# Designing a minibinder for AmmeMemoRadiSam system protein A

The target is AmmeMemoRadiSam system protein A from Hahella, or possibly one domain of it. The site combines an exposed strand edge, hydrophobic patches, and charged side chains on nearby helices and loops.

Target sequence: MSCINLSDEEKKRLYEVASLAIEQGLVSGERRIIDLSGFSDTLCQAAATFVTVLKQGELRGCIGVLGAIRPLVQDVSHNAFSAAFEDPRFAPLKRDEWRLCALHISVLTQPRLLPVTSEQDLAGKLKVGEDGLILSWHGHRATFLPSVWEQLPKPEDFIGQLKRKAGLDRKFWDKDIKAEIYQATYI

Starting binder, 67 residues: QILYEIEYKFEDSDGEEVVIILYPNDKNAKLSEDGKILTFNYDMAEFRYDIKTDELTMKFFDKRYRR

Predicted starting complex, target first:
């Protein structure tokens, strides 16, 4: 199982990018345009991220994407702005709040195919607490992030509820079901 | 108790589909008497989640904040 290997310097750079996205939003209301020429190859790889804004330890905003649709550094910048200003749970972040906030960034690894022969085989191969799971079958598709294990710690329940999320019966299984797994790395 | 982690997808101001993760808990959530509908609130919005169908809807408390 593979994770994106970020150096300490690259992790610091991502936090700087996230902070600057929010600071520009506070000043101008506008997103930053991120020029890739100033970033390492690793920071330019496509990746999916979530950015969390905590205000005095409490959730203040959290936005992400589930697919790797743009370079890592651009995704972090985009999601940081959205978490601060466009999370529908909260009013847009204000300057006096920002001084009380901390950021957390997580990066999702690229999904990889997990070959399975049955639901029981899938259940035996999943790493509880670690694997995010994508199930797909003929246009039905859904995913659970790794954190869902906290709520559904039994693989049978995890897989069954994911099938229902995909619009399939909880007991449904077919040889054409594809399972893909991924992880979330918190930086 | 109530321990779901629920995705809500929407378009941000750039038209990009983004995701928030909802964490209903005992402080912000109420289960209907029939056990089918979970209602939970944040500062600006109410979410309604159908546990059986996995359908989720959102309503802003103040229409001035709709985008």
């Amino acid at each position: 199982m593979s994770c994106i290997n970020l150096s300490d310097e690259e992790k610091k750079r991502l936090y700087e990018v996230a902070s600057l996205a929010i600071e520009q939003g506070l000043v101008s209301g506008e997103r930053r345009i991120i020029d890739l020429s100033g970033f390492s190859d690793t920071l330019c790889q496509a990746a999916a991220t979530f950015v969390t804004v905590l205000k005095q330890g409490e959730l203040r905003g959290c936005i992400g994407v589930l697919g790797a649709i743009r370079p890592l550094v651009q995704d972090v910048s985009h999601n940081a702005f959205s978490a601060a200003f466009e999370d529908p749970r909260f009013a847009p972040l204000k300057r006096d709040e920002w001084r009380l906030c901390a950021l957390h960034i997580s990066v999702l690894t690229q999904p990889r195919l997990l070959p399975v022969t049955s639901e029981q085989d899938l259940a035996g191969k999943l790493k509880v607490g670690e694997d995010g799971l994508i199930l797909s079958w003929h246009g039905h598709r859904a995913t659970f992030l790794p954190s869902v294990w906290e709520q559904l710690p039994k693989p049978e329940d995890f897989i069954g509820q994911l099938k229902r999320k995909a619009g399939l019966d909880r007991k449904f299984w077919d040889k054409d079901i594809k399972a893909e797994i991924y992880q979330a790395t918190y930086i | 108790q109530i321990l779901y982690e629920i995705e809500y997808k929407f378009e941000d101001s750039d038209g990009e589909e983004v995701v928030i993760i909802l964490y209903p808990n005992d402080k912000n959530a109420k289960l209907s008497e029939d056990g089918k509908i979970l209602t939970f609130n944040y500062d600006m919005a109410e979410f309604r989640y159908d546990i059986k169908t996995d359908e989720l809807t959102m309503k802003f408390f103040d229409k001035r904040y709709r985008r």

None of these binders has been made or tested, so all structures and outcomes are computed predictions.

In the starting model, the binder's second strand lies along target I63 and G64, while its neighboring turn reaches toward target R31, H78 and E86. Each variant is built on, and compared with, the best design so far, called the working design. Mutations always refer to the binder.

## D12H/V18Y/Y42E

D12H/V18Y/Y42E is predicted to destabilize the complex severely. In the working design, binder D12 forms a salt bridge with target R31 and hydrogen bonds with target H78 and S82. Binder V18 rests against target I63, and binder Y42 against target R89.

The variant cannot be placed reliably on the target. Lost charge at position 12, crowding at 18 or a missing ring at 42 could each contribute. The starting design stays.

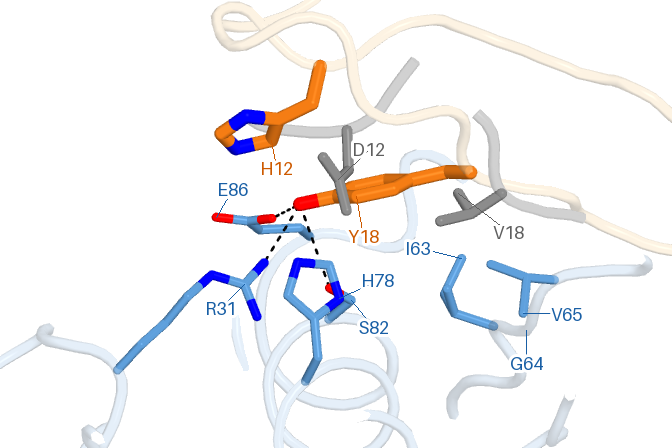
V18Y and D12H near target R31, I63, H78 and S82, with old side chains in gray, new ones in orange and target residues in blue. These views use one predicted model apiece and draw its polar contacts as dashes; the discussion ignores those that don't recur across predictions.

## K9V/S13Q/V19S

K9V/S13Q/V19S is likely a major setback for predicted binding and is dropped. Binder K9 has no consistent partner, but binder S13 hydrogen bonds with target E86. Binder V19 sits against target F50 and L66 and pairs its backbone with target G64.

No dependable binding mode emerges. Serine could preserve the backbone pairing but would cover the hydrophobic patch poorly, making V19S a plausible, unproven cause.

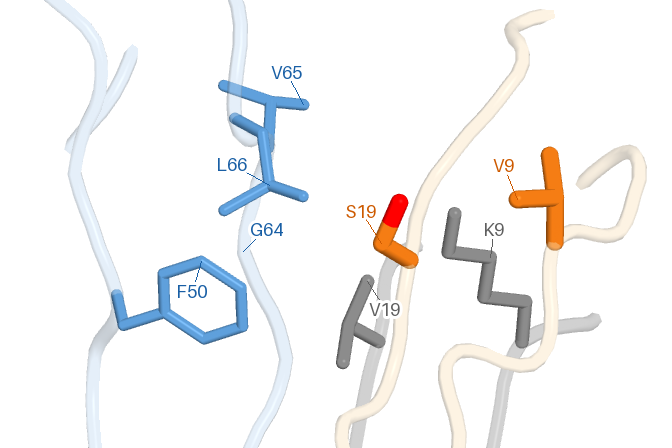
V19S and K9V with target F50, G64, V65 and L66.

## Y4A/D12Q

With Y4A/D12Q, predicted affinity falls below that of the working design. Binder Y4 only grazes target Q151, and alanine removes its ring. Glutamine at position 12 can still hydrogen bond, but lacks the charge that pairs with target R31. The variant's placement is too uncertain to separate these effects, and neither mutation is kept.

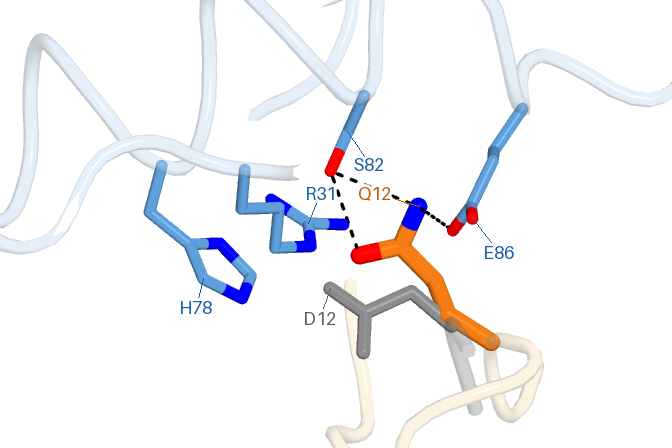
D12Q among target R31, H78, S82 and E86.

## Y4V

Carrying Y4V alone, the binder is expected to attach far less firmly. The tyrosine's glancing contact with target Q151 does not explain so large a loss, and the variant offers no trustworthy structure to inspect. Tyrosine stays.

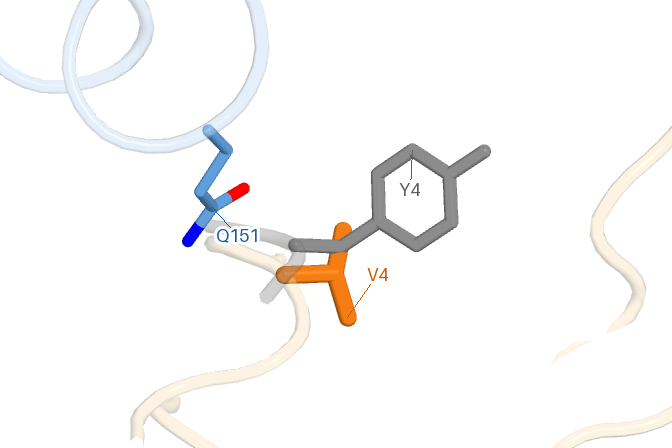
Y4V overlaid on the working design's pose, beside target Q151.

## D12L/I20T

For D12L/I20T, the prediction is a large impairment, so the pair is set aside. Leucine puts a nonpolar side chain where binder D12 has polar partners. Threonine shrinks binder I20 and brings a hydroxyl to its packing against target I63, P88 and R89. Either mismatch could matter, though the variant's own contacts remain unresolved.

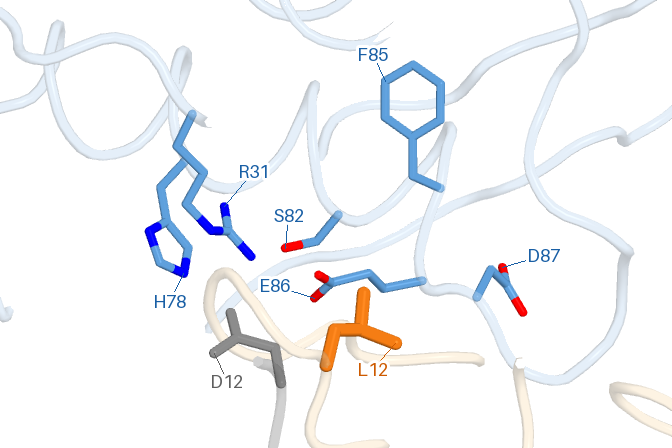
D12L overlaid on the working design's pose, near target R31, H78, S82 and E86.

## D12N/L22I

The computed outcome of D12N/L22I is a much less stable complex. Asparagine keeps roughly the shape of binder D12 without its charge, while binder L22 only brushes target R89.

Losing the salt bridge is a tempting explanation, but isoleucine's different branching could also disturb the binder's own packing. No reliable pose settles the question, and the starting design remains.

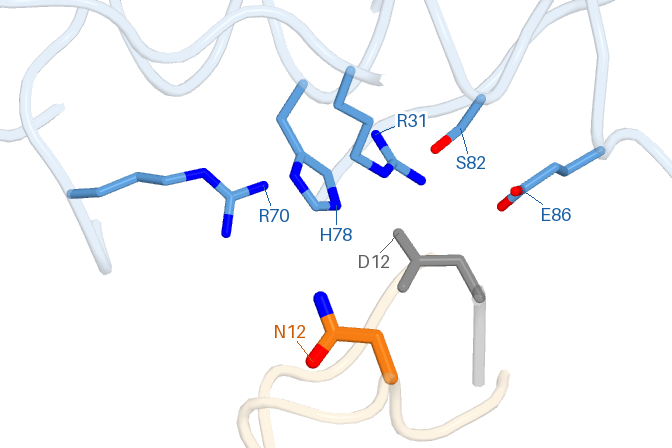
D12N overlaid on the working design's pose, with target R31, R70, H78, S82 and E86.

## E5P/S13N

E5P/S13N is likely a large improvement in predicted binding. Binder E5 only skims target L145, S147 and V148, whereas proline settles against V148. Binder N13 still hydrogen bonds with target E86, although the backbone bond made by serine disappears.

Other contacts shift too. Binder I2 and Y4 now meet target L152 and F144, respectively, and binder I51 gains a backbone hydrogen bond to target R164. Meanwhile, binder L3, D12 and D43 lose their respective contacts with target Q151, S82 and F90.

Proline removes a charge beside a hydrophobic patch and restricts the backbone, which may help seat the binder's N-terminus. Its effect is not isolated, however, and both mutations enter the working design.

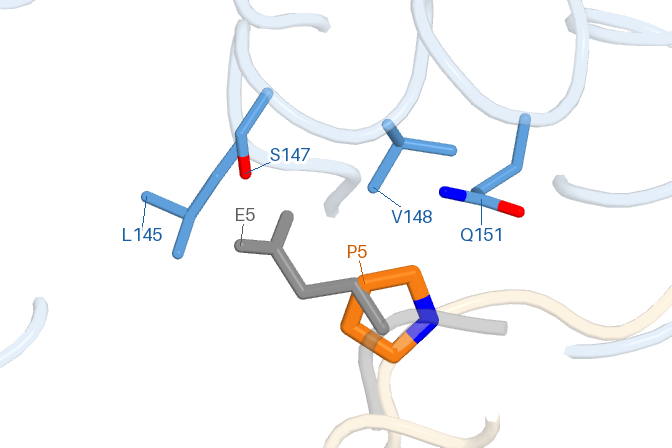
E5P beside target L145, S147, V148 and Q151.

## Y4V/D12E

With Y4V/D12E, modelled affinity drops far below that of the new working design. Binder Y4 now lies against target F144 and K165, while binder D12 hydrogen bonds with target H78 and sits near the like-charged target E86.

The variant has no convincing placement. Valine may cover less surface, or the longer glutamate may position its charge badly. Neither is carried forward.

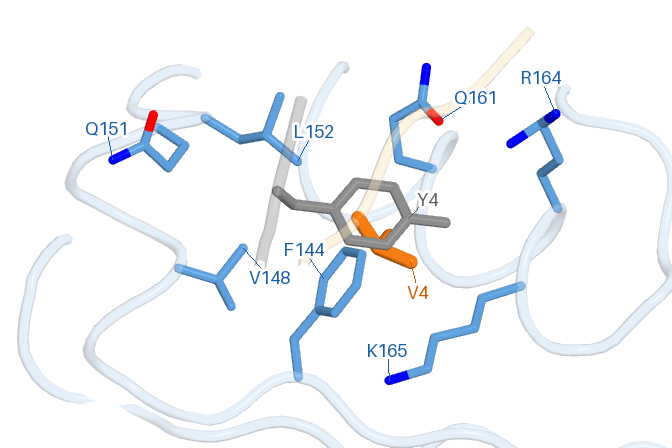
Y4V overlaid on the working design's pose, near target F144, V148, L152 and K165.

## I20K/I21V

Carrying I20K/I21V, the binder is predicted to hold much more weakly. Binder I20 nestles against target I63 and R89. Binder I21 contacts target F50 and L145, and its backbone hydrogen bonds with target R89.

Lysine would bring positive charge beside that arginine, and valine would trim the hydrophobic contact. Both explanations are inferences, since the variant's pose is uncertain. The isoleucines stay.

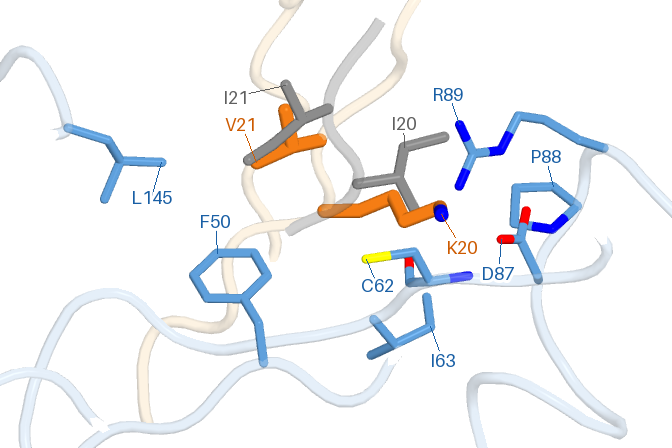
I20K and I21V overlaid on the working design's pose, with target F50, I63, R89 and L145.

## E17D

E17D is a probable wash for predicted binding. Either acid makes only marginal contact with target V65, so side-chain length seems to matter little here. Binder I51 loses its backbone bond to target R164 at no apparent cost. The working design keeps glutamate.

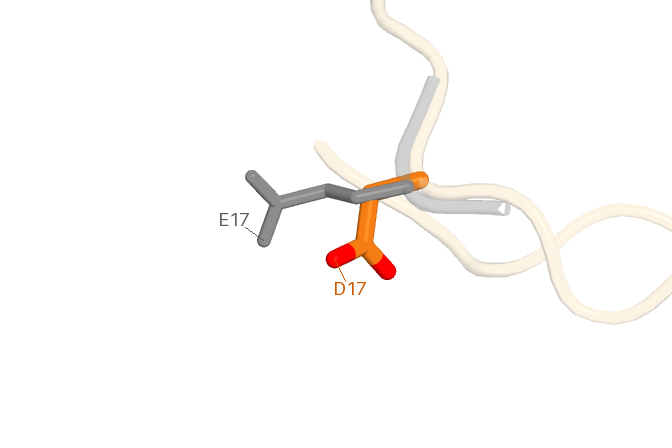
E17D, with no target residue near enough to be drawn.

## D43P

D43P is predicted to stabilize the complex and joins the working design. Binder D43, in a loop, makes a backbone-to-backbone hydrogen bond with target R89. Proline gives that up and leans against target F90.

Elsewhere, binder R64 and Y65 gain hydrogen bonds to the backbones of target F85 and E86, respectively, and binder R64 also meets target P92. The bond from binder I51 to target R164 is lost. The new contacts, perhaps helped by a stiffer loop, appear to outweigh the losses.

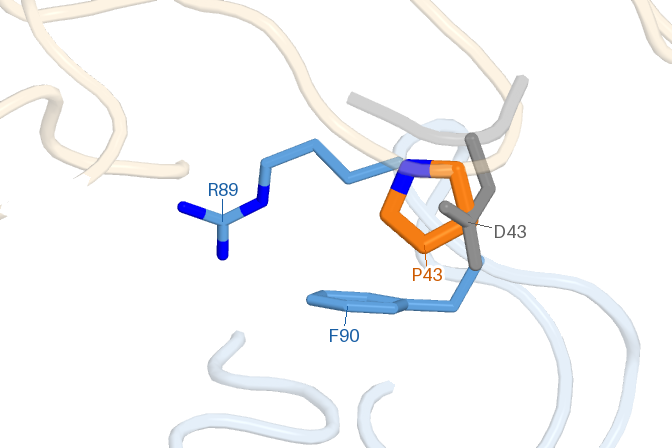
D43P next to target R89 and F90.

## Y4R

Y4R likely makes little difference to predicted binding and is not adopted. Arginine preserves the tyrosine's contact with target F144 and also lies against target K165. Binder I2 picks up target D157 and Q161, and binder P5 reaches target Q151. Repulsion between the new arginine and target K165 may offset this extra packing.

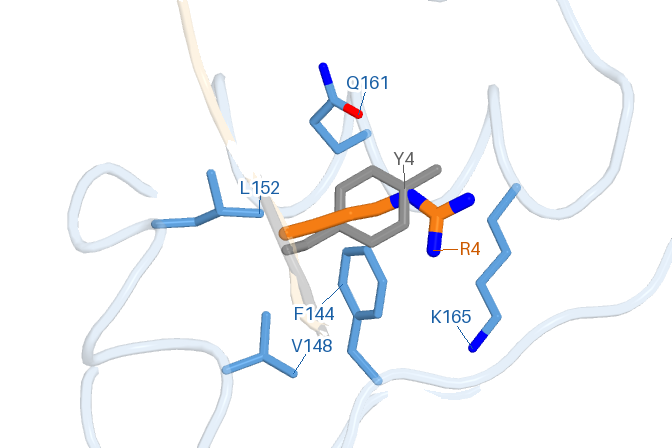
Y4R among target F144, V148, L152, Q161 and K165.

## N13S/D14S/F60R

With N13S/D14S/F60R, predicted affinity rises above that of the working design. Restoring binder S13 brings back the backbone hydrogen bond to target E86. Binder D14 has a salt bridge with target R31 and rests on target H78, whereas serine rests on R31 and hydrogen bonds with H78. Binder R60 retains phenylalanine's packing against target P88 and adds a hydrogen bond to its backbone, a job suited to arginine's long stem and polar tip.

Binder D12 also regains its bond to target S82, while binder R64 and Y65 lose their recent contacts. Better-matched hydrogen bonding may explain the gain, but no single mutation can take credit. All three are carried forward.

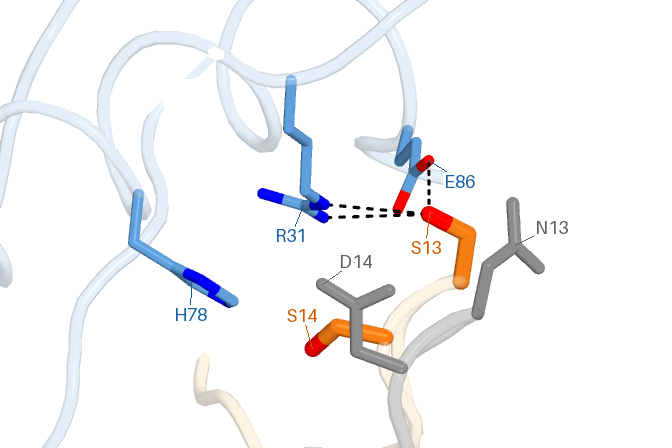
D14S and N13S with target R31, H78 and E86.

## Y4V

Carrying Y4V, this working design is expected to attach about as firmly as before. Tyrosine contacts target F144 and K165, while valine fits against target F144, V148 and L152, apparently an even trade. Tyrosine is retained.

The same mutation is very costly in the starting design, so its effect depends on the surrounding sequence. The neighboring binder P5 may now hold the loop where a smaller side chain suffices.

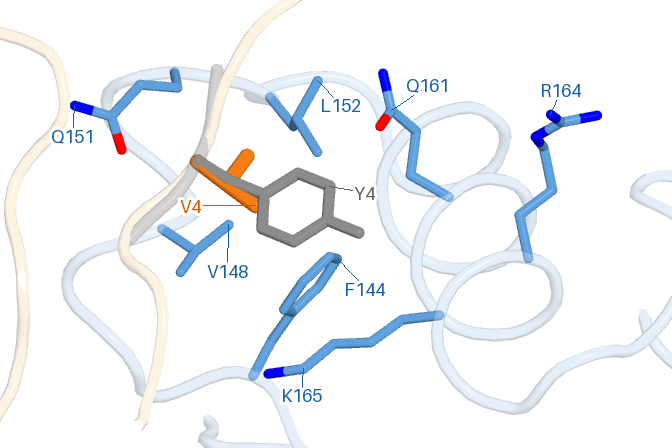
Y4V near target F144, V148, L152 and K165.

## I2N

For I2N, the prediction is essentially no change in binding. Binder I2 lies against target L152 and Q161, while asparagine keeps only a faint contact with Q161. This terminal packing seems to contribute little, and the working design stays as it is.

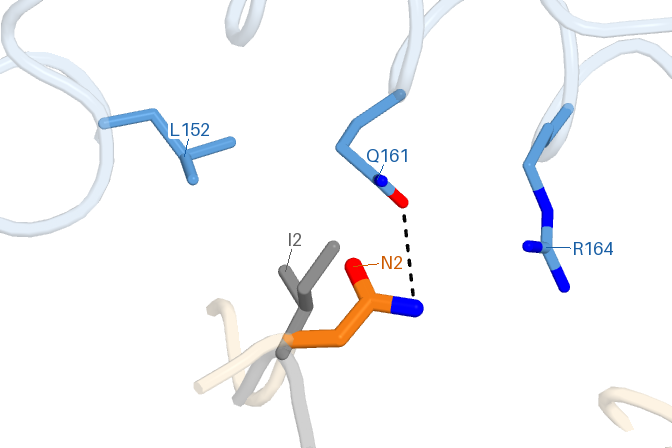
I2N with target L152, Q161 and R164.

## The final design: E5P/D14S/D43P/F60R

The best design overall carries E5P/D14S/D43P/F60R, with position 13 back at serine. It is predicted to bind far better than the start, through a confidently modelled interface.

Final sequence: QILYPIEYKFEDSSGEEVVIILYPNDKNAKLSEDGKILTFNYPMAEFRYDIKTDELTMKRFDKRYRR

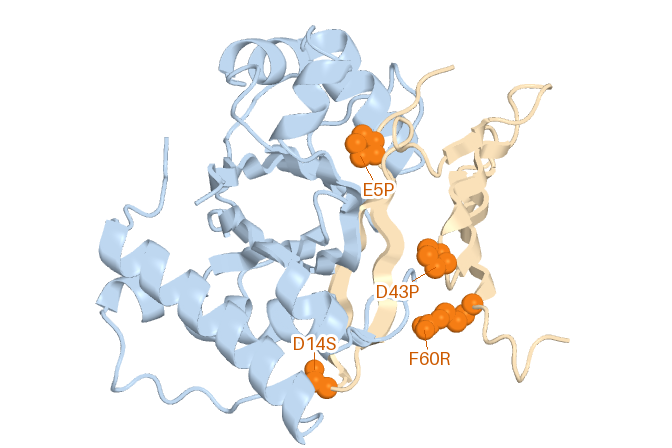
The final complex, with the target in pale blue, the binder in pale orange and side chains that differ from the start as orange spheres.

## What this target wants from a binder

The predictions favor a hydrophobic strand at binder V18 through I21, covering target F50, I63, L66 and L145 and pairing with the backbone of target G64. Binder F10, Y42, M44 and F47 add large side chains around the target's P88 to A91 loop, where proline at binder position 43 helps. Proline at 5 and arginine at 60 are also favored, though each arrives with other mutations.

At the polar edge, the favored arrangement is binder D12, S13 and S14, short side chains facing target R31, H78, S82 and E86. Binder E7, E16 and K27 add salt bridges to target K165, R70 and E58, respectively. Binder positions 2 and 17 tolerate the substitutions tried, while position 4 does so only in the later designs.

The predictions argue against polar or charged replacements at binder V19 and I20, and against replacing binder D12. Every such variant fares worse, although each also carries other mutations that may share the blame.